The starting design is a nanobody modelled against a GIY-YIG domain-containing protein from Gammaproteobacteria. Its CDR2 rests on the target's N-terminus and neighbouring loops, while CDR3 reaches across strand and loop residues to a helix near the C-terminus. Every structure and effect described here is a prediction, and no binding measurements are involved.

Target sequence: MSQWYVYLIRTGNNTLYTGITTDPKRRIRQHRGEIKGGAKALRGKTPLKYHCIFAVTDKSQALKLEIWIKKRTRKEKEAVNKVAELPLPATLLDKDATRQMNSEHH

Starting nanobody: QLQLVESGGGLVQAGGSMRLSCAASGTSFNTLVGWHRQAPGKQRELVAKILGGSTNYDDSVKGRFTISRDNTKNTVYLQMNSLKVEDTAVYYCAAQVYRSSIREYWGQGTQVTVSS

Residues are numbered sequentially along each chain, without an antibody numbering scheme. Each variant alters the current lead, meaning the best nanobody so far.

## Tyr98→Asn

In CDR3, Tyr98 hydrogen-bonds to target Tyr5, lies against Tyr5, Ala55, Thr91 and Leu93, and pairs backbones with Asp94. What does Tyr98→Asn do?

Predicted affinity decreases sharply, and the starting design remains the current lead. The model cannot place this variant reliably. Asparagine can hydrogen-bond, but is probably too small and polar to replace the ring.

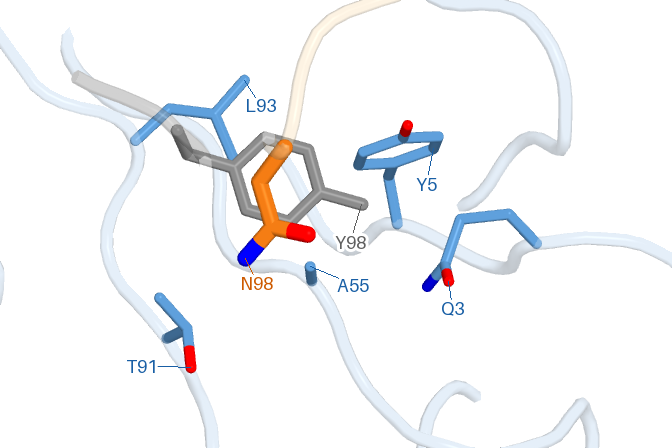
Tyr98→Asn is shown with the old side chain in gray, the new one in orange, and target Gln3, Tyr5, Ala55, Thr91 and Leu93 in blue. Dashes in these pictures mark polar contacts in a single prediction; the discussion ignores those that don't recur across predictions.

## Tyr98→Gln

How does Tyr98→Gln fare, putting a longer amide in place of the same ring beside target Tyr5 and Leu93?

It is predicted to be severely damaging and is dropped. No dependable binding arrangement emerges, suggesting that extra reach cannot substitute for a broad aromatic face.

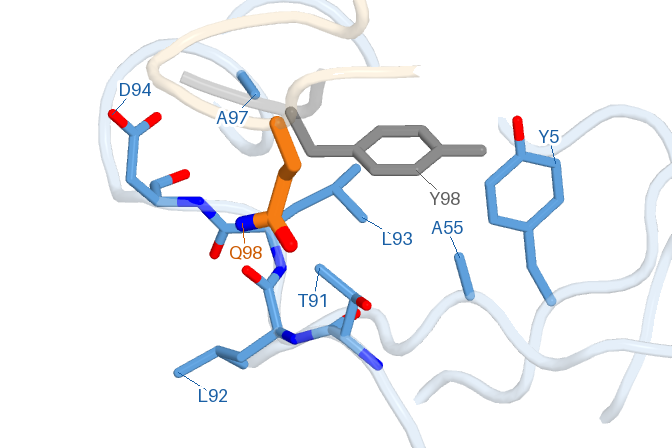
Tyr98→Gln is overlaid on the earlier design's pose, near target Tyr5, Ala55, Thr91 and Leu93.

## Ser100→Arg

Ser100 in CDR3 has a backbone hydrogen bond with target Asp94. What follows from Ser100→Arg?

The change is expected to enhance affinity and joins the current lead. Arg100 keeps that bond. Binder Ile102 gains contact and a backbone hydrogen bond with target Gln100, while binder Tyr98 loses contact with target Thr91. A positive charge may suit the target's acidic Asp94 and Asp96, although no salt bridge is modelled.

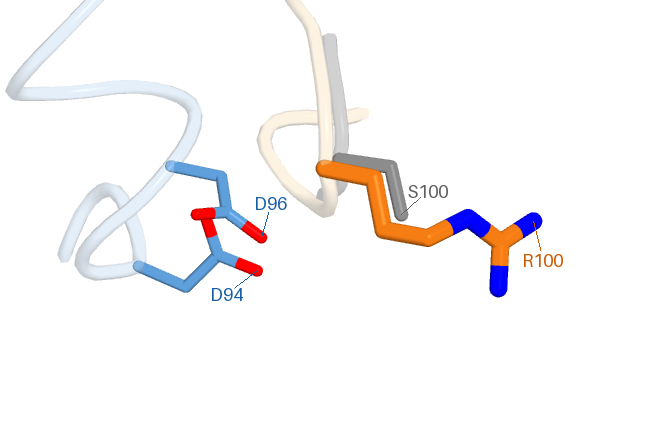
Ser100→Arg appears with target Asp94 and Asp96.

## Ser54→Asp

In CDR2, Ser54 hydrogen-bonds to target Thr57 and rests against Pro89. How does Ser54→Asp compare?

By the model, this variant is less likely to bind, so serine stays. Aspartate contacts target Thr57, Gln61 and Pro89 but lacks the hydrogen bond. The site probably prefers a small, neutral hydroxyl to a charge that is costly to shield from water.

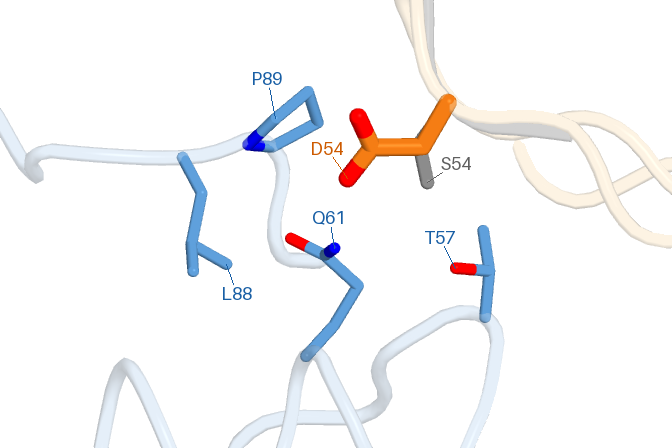
Ser54→Asp is drawn with target Thr57, Gln61, Leu88 and Pro89.

## Gln96→Glu

Gln96 in CDR3 only grazes target Gln3 and Tyr5. What happens with Gln96→Glu, which keeps the shape and adds a negative charge?

A large loss of affinity is predicted, and the change is discarded. The variant has no reliable placement. Such light original contacts do not explain this, though an acid may be poorly accommodated here.

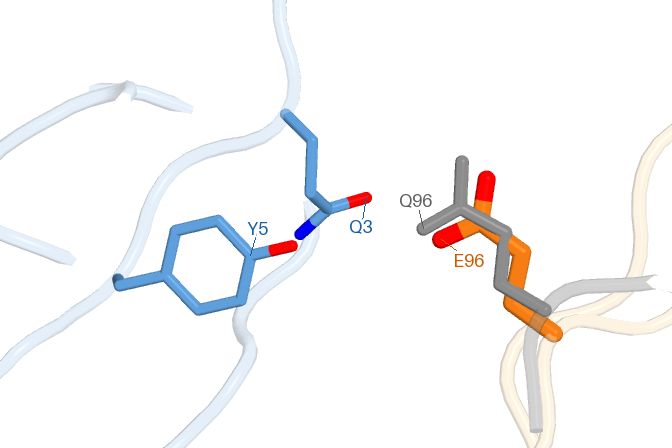
Gln96→Glu is shown beside target Gln3 and Tyr5.

## Lys49→Arg

Lys49 in CDR2 contacts target Met1 and Thr57 and hydrogen-bonds to the backbones of Ser2 and Thr57. What is the effect of Lys49→Arg?

It is predicted to be tolerated, with no clear gain, so lysine remains. Arginine keeps both bonds and the contact with target Thr57, which binder Leu32 now also meets, but leaves target Met1. Either long, positive donor apparently serves these backbone groups.

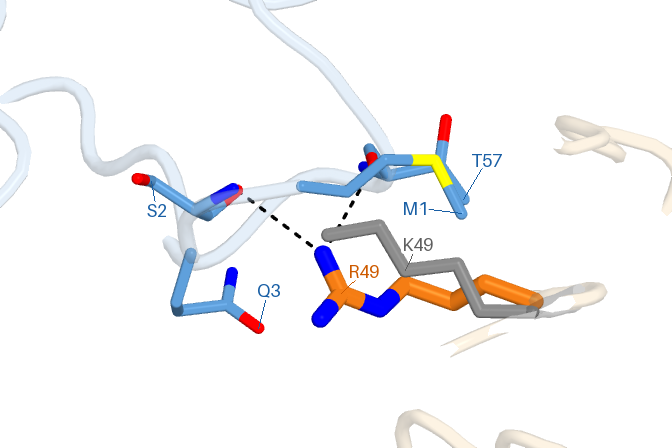
Lys49→Arg appears among target Met1, Ser2, Gln3 and Thr57.

## Gln96→Lys and Ser101→Thr

In CDR3, Gln96 skims target Gln3 and Tyr5, and Ser101 skims target Ala97 and Gln100. What do Gln96→Lys and Ser101→Thr do together?

Predicted affinity increases, and both are carried forward. Their own contacts remain faint, Lys96 with target Tyr5 and Thr101 with target Gln100. Elsewhere, binder Leu51 and Asn56 gain contact with target Thr91 and Met1 respectively, and binder Arg100 pairs backbones with target Ala97. The interface may settle more closely, but neither change can be credited alone.

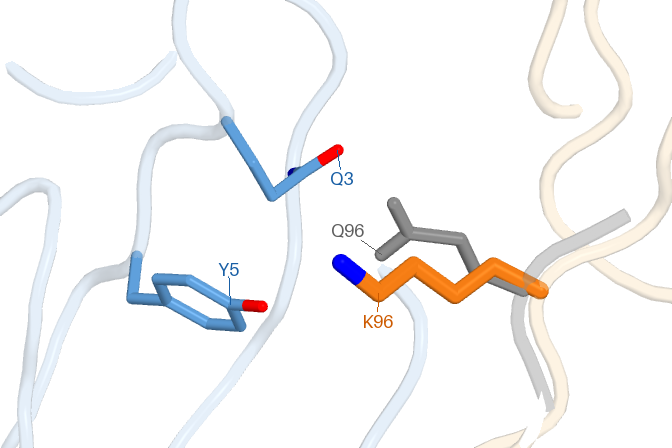
Gln96→Lys is drawn with target Gln3 and Tyr5.

## Gly53→Tyr

Gly53 in CDR2 makes only glancing contact with target Pro89. How does Gly53→Tyr turn out?

It is predicted to be advantageous and enters the current lead. Tyrosine lies against target Pro89 and hydrogen-bonds to the backbone of Pro87. A side chain here may help by covering the proline or by restraining a flexible turn.

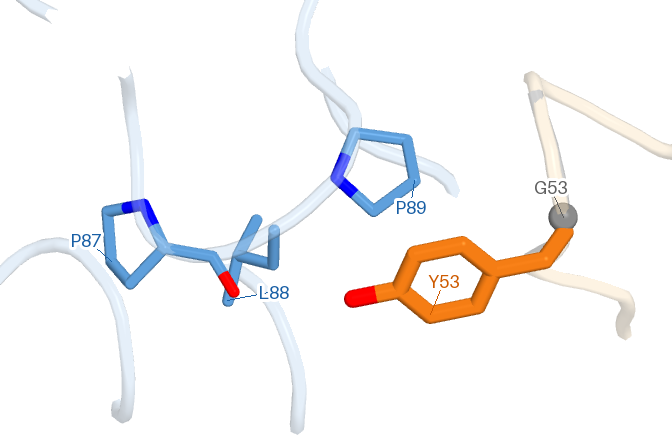
Gly53→Tyr is shown with target Pro87, Leu88 and Pro89.

## Leu51→Trp

Leu51 in CDR2 sits against target Pro89 and Ala90. What comes of enlarging it through Leu51→Trp?

The model finds this variant far less likely to bind, and leucine is retained. No trustworthy complex is obtained. Tryptophan is also hydrophobic, but its rigid double ring is probably too bulky for the space.

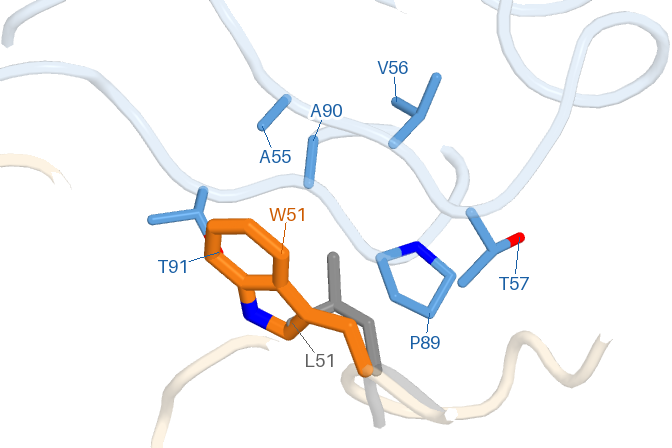
Leu51→Trp is overlaid on the earlier design's pose, among target Ala55, Val56, Thr57, Pro89, Ala90 and Thr91.

## Tyr98→Lys

Binder Tyr98 still contacts target Tyr5, Ala55 and Leu93, with hydrogen bonds to Tyr5 and Asp94. How does Tyr98→Lys perform?

It is expected to reduce affinity greatly and is not kept. The model leaves its placement uncertain. Lysine has a long hydrocarbon stem, but its slender shape and charged tip likely suit this largely nonpolar patch poorly.

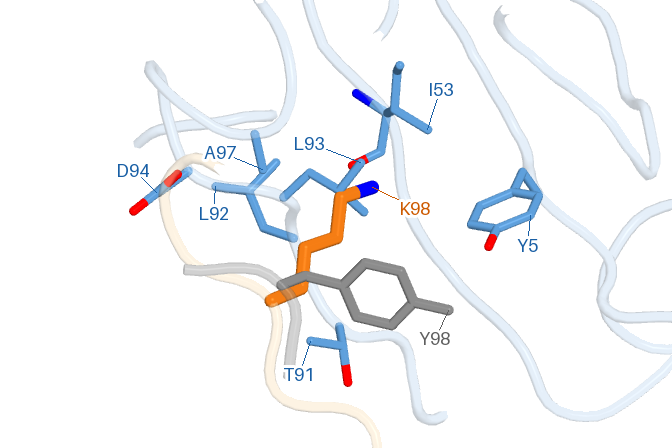
Tyr98→Lys is superimposed on the earlier design's pose, near target Tyr5, Ile53, Leu93 and Asp94.

## Thr101→Gly

In the current lead, Thr101 of CDR3 hydrogen-bonds to target Gln100. What happens when Thr101→Gly removes its side chain?

Predicted affinity rises, and glycine is adopted. It only brushes target Asp94, Asp96, Ala97 and Gln100. Binder Tyr98 regains contact with target Thr91, while binder Tyr53 loses its bond to target Pro87. Glycine's backbone freedom may improve the loop's fit enough to outweigh the lost bonds.

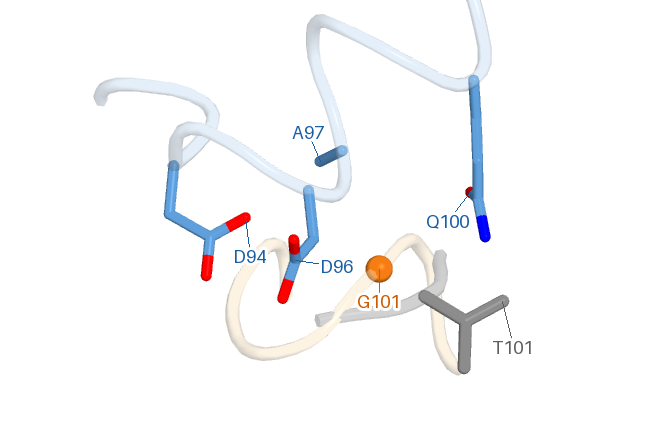
Thr101→Gly appears with target Asp94, Asp96, Ala97 and Gln100.

## Arg99→Lys

Arg99 in CDR3 has marginal contact with target Asp94. Where does Arg99→Lys leave the design?

Predicted affinity is essentially unchanged, and arginine stays. Lysine meets target Asp94 just as lightly and preserves the charge, so arginine's particular shape seems unimportant.

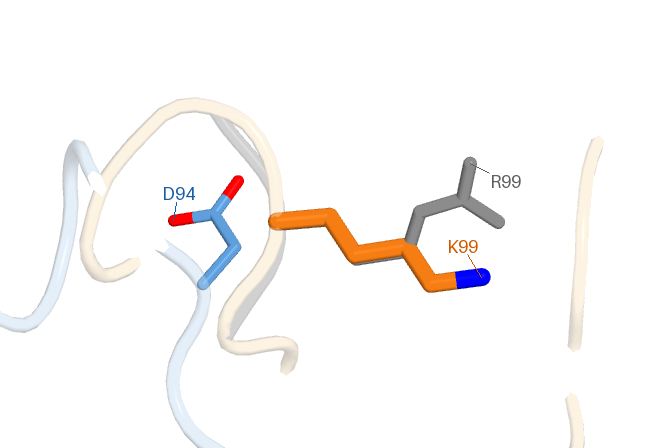
Arg99→Lys is drawn beside target Asp94.

## Tyr98→Leu

Binder Tyr98 again spans target Tyr5, Ala55, Thr91 and Leu93, with its hydrogen bonds intact. What does the nonpolar change Tyr98→Leu bring?

It is predicted to be highly damaging, so tyrosine remains. The model finds no convincing fit. Alongside asparagine, glutamine and lysine, this suggests that neither hydrogen bonding nor hydrophobicity suffices where tyrosine supplies both through a flat ring and a hydroxyl.

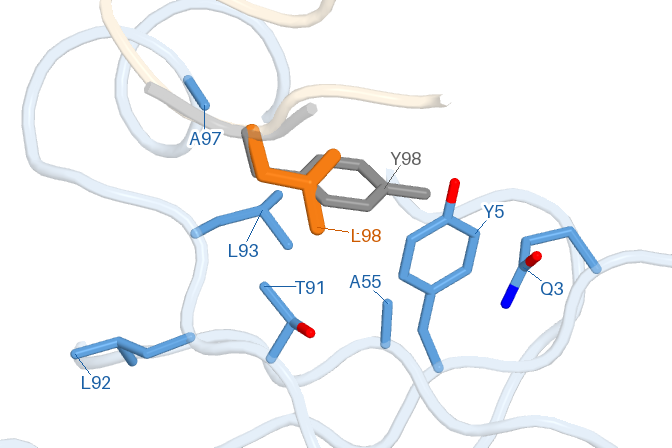
Tyr98→Leu is shown among target Tyr5, Ala55, Thr91 and Leu93.

## Asn56→Glu

Asn56 in CDR2 lies against target Met1 and Asp58. What is expected of Asn56→Glu?

Modelled affinity decreases, and asparagine is kept. Glutamate retains both contacts, and binder Leu51 gains one with target Val56. However, the new carboxylate sits close to target Asp58, making charge repulsion the likely cost.

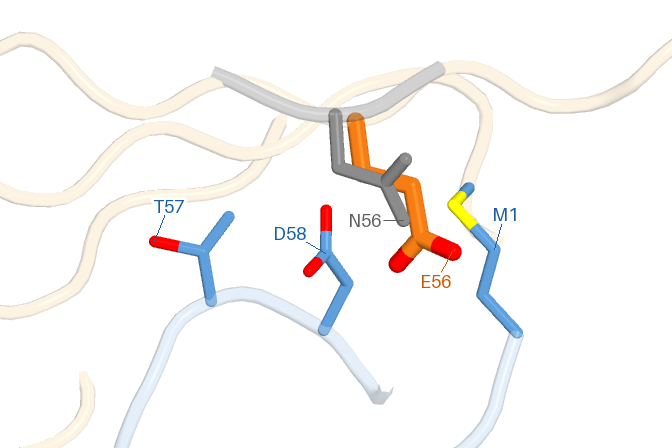
Asn56→Glu appears beside target Met1, Thr57 and Asp58.

## Gly52→Leu and Arg99→Ser

Gly52 in CDR2 just reaches target Pro89, as Arg99 in CDR3 does target Asp94. How do Gly52→Leu and Arg99→Ser fare together?

The pair is expected to reduce affinity steeply, and neither is carried forward. Leu52 rests on target Pro89, Ser99 grazes target Asp94, and binder Lys49 gains contact with target Met1. These contacts do not explain the loss. A strained CDR2 turn or the missing positive charge could contribute, but the changes are not tested separately.

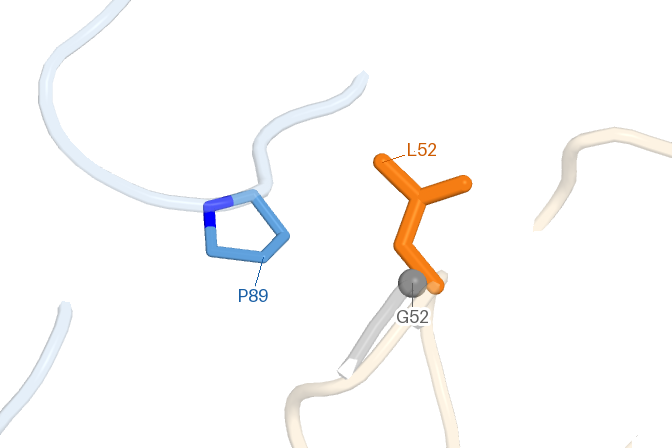
Gly52→Leu is drawn with target Pro89.

## Tyr53→Lys

Tyr53 in CDR2 now simply leans on target Pro89. What results from Tyr53→Lys?

By the model, binding is about equally likely, and the current lead keeps tyrosine. Lysine hardly engages target Pro89. The earlier gain may therefore owe more to replacing glycine than to the aromatic ring.

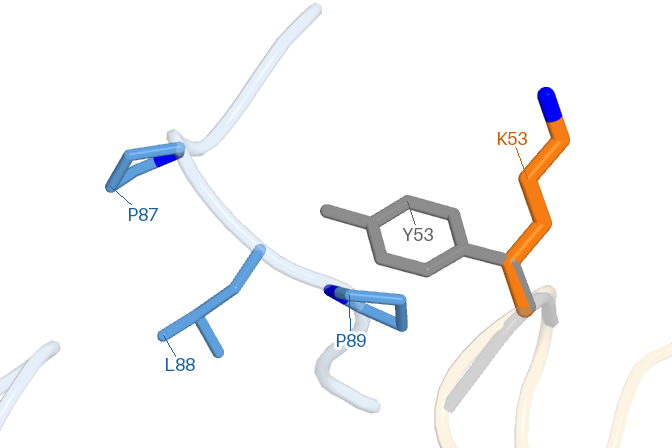
Tyr53→Lys is shown near target Pro87, Leu88 and Pro89.

## Ile102→Val

Ile102 in CDR3 contacts target Ala97 and Met101 and has a backbone hydrogen bond with Gln100. What does trimming it with Ile102→Val do?

The change is predicted to be tolerated without benefit, so isoleucine stays. Valine loses target Met101 but preserves the other interactions, suggesting that the extra reach contributes little.

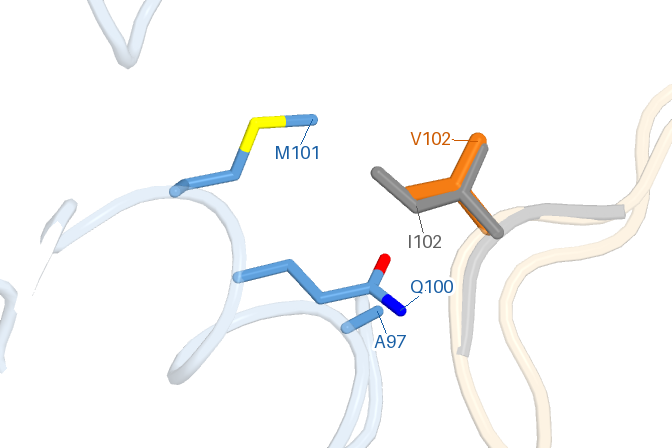
Ile102→Val appears with target Ala97, Gln100 and Met101.

## Gly101→Ser

Gly101 in CDR3 lightly meets target Asp94, Asp96, Ala97 and Gln100. How does Gly101→Ser, restoring the starting residue, compare?

Predicted affinity falls, and glycine is retained. Serine keeps only a faint contact with target Gln100. Since glycine also outranks threonine, the loop probably fits this helix better without a side chain here.

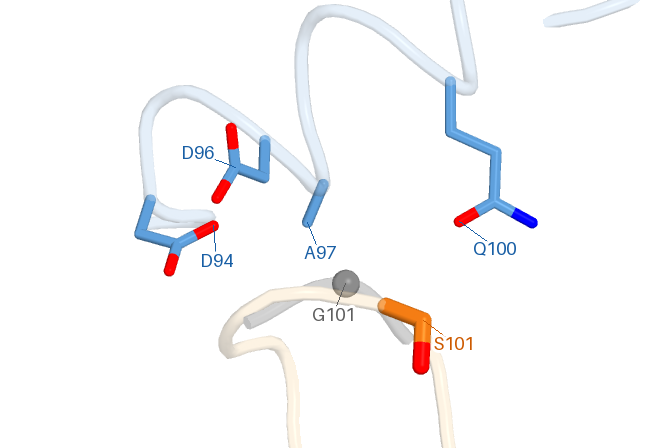
Gly101→Ser is drawn among target Asp94, Asp96, Ala97 and Gln100.

## What the predictions favor

The best design overall is the one produced by Thr101→Gly. Relative to the start it carries Gly53→Tyr, Gln96→Lys, Ser100→Arg and Ser101→Gly. It is far more likely to bind by the model, which places its interface with confidence.

Final nanobody: QLQLVESGGGLVQAGGSMRLSCAASGTSFNTLVGWHRQAPGKQRELVAKILGYSTNYDDSVKGRFTISRDNTKNTVYLQMNSLKVEDTAVYYCAAKVYRRGIREYWGQGTQVTVSS

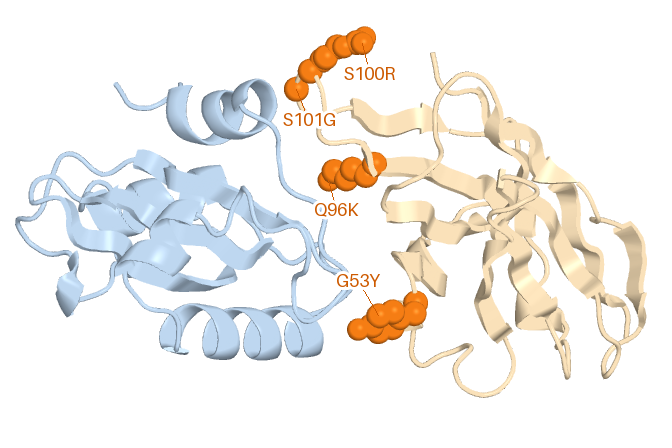
The whole final complex shows the target in pale blue and the binder in pale orange, with side chains that differ from the start as orange spheres.

In CDR3, the predictions favor Tyr98 as the anchor, with its ring on the target's Tyr5, Ala55 and Leu93 patch and a hydrogen bond to Tyr5. Around it, the binder does well with arginine at 100, glycine at 101, and isoleucine or valine at 102. Either arginine or lysine serves at 99, while lysine at 96 is supported only as part of a pair.

In CDR2, they favor a long, positive donor at 49 for the target's backbone, leucine at 51 against target Pro89 and Ala90, and neutral, polar serine and asparagine at 54 and 56. Binder position 53 accepts tyrosine or lysine in preference to glycine.

The changes to avoid in the binder, by these predictions, are replacing Tyr98 with a nonaromatic residue, crowding position 51 with tryptophan, combining Gly52→Leu with Arg99→Ser, and placing acidic side chains at 54, 56 or 96.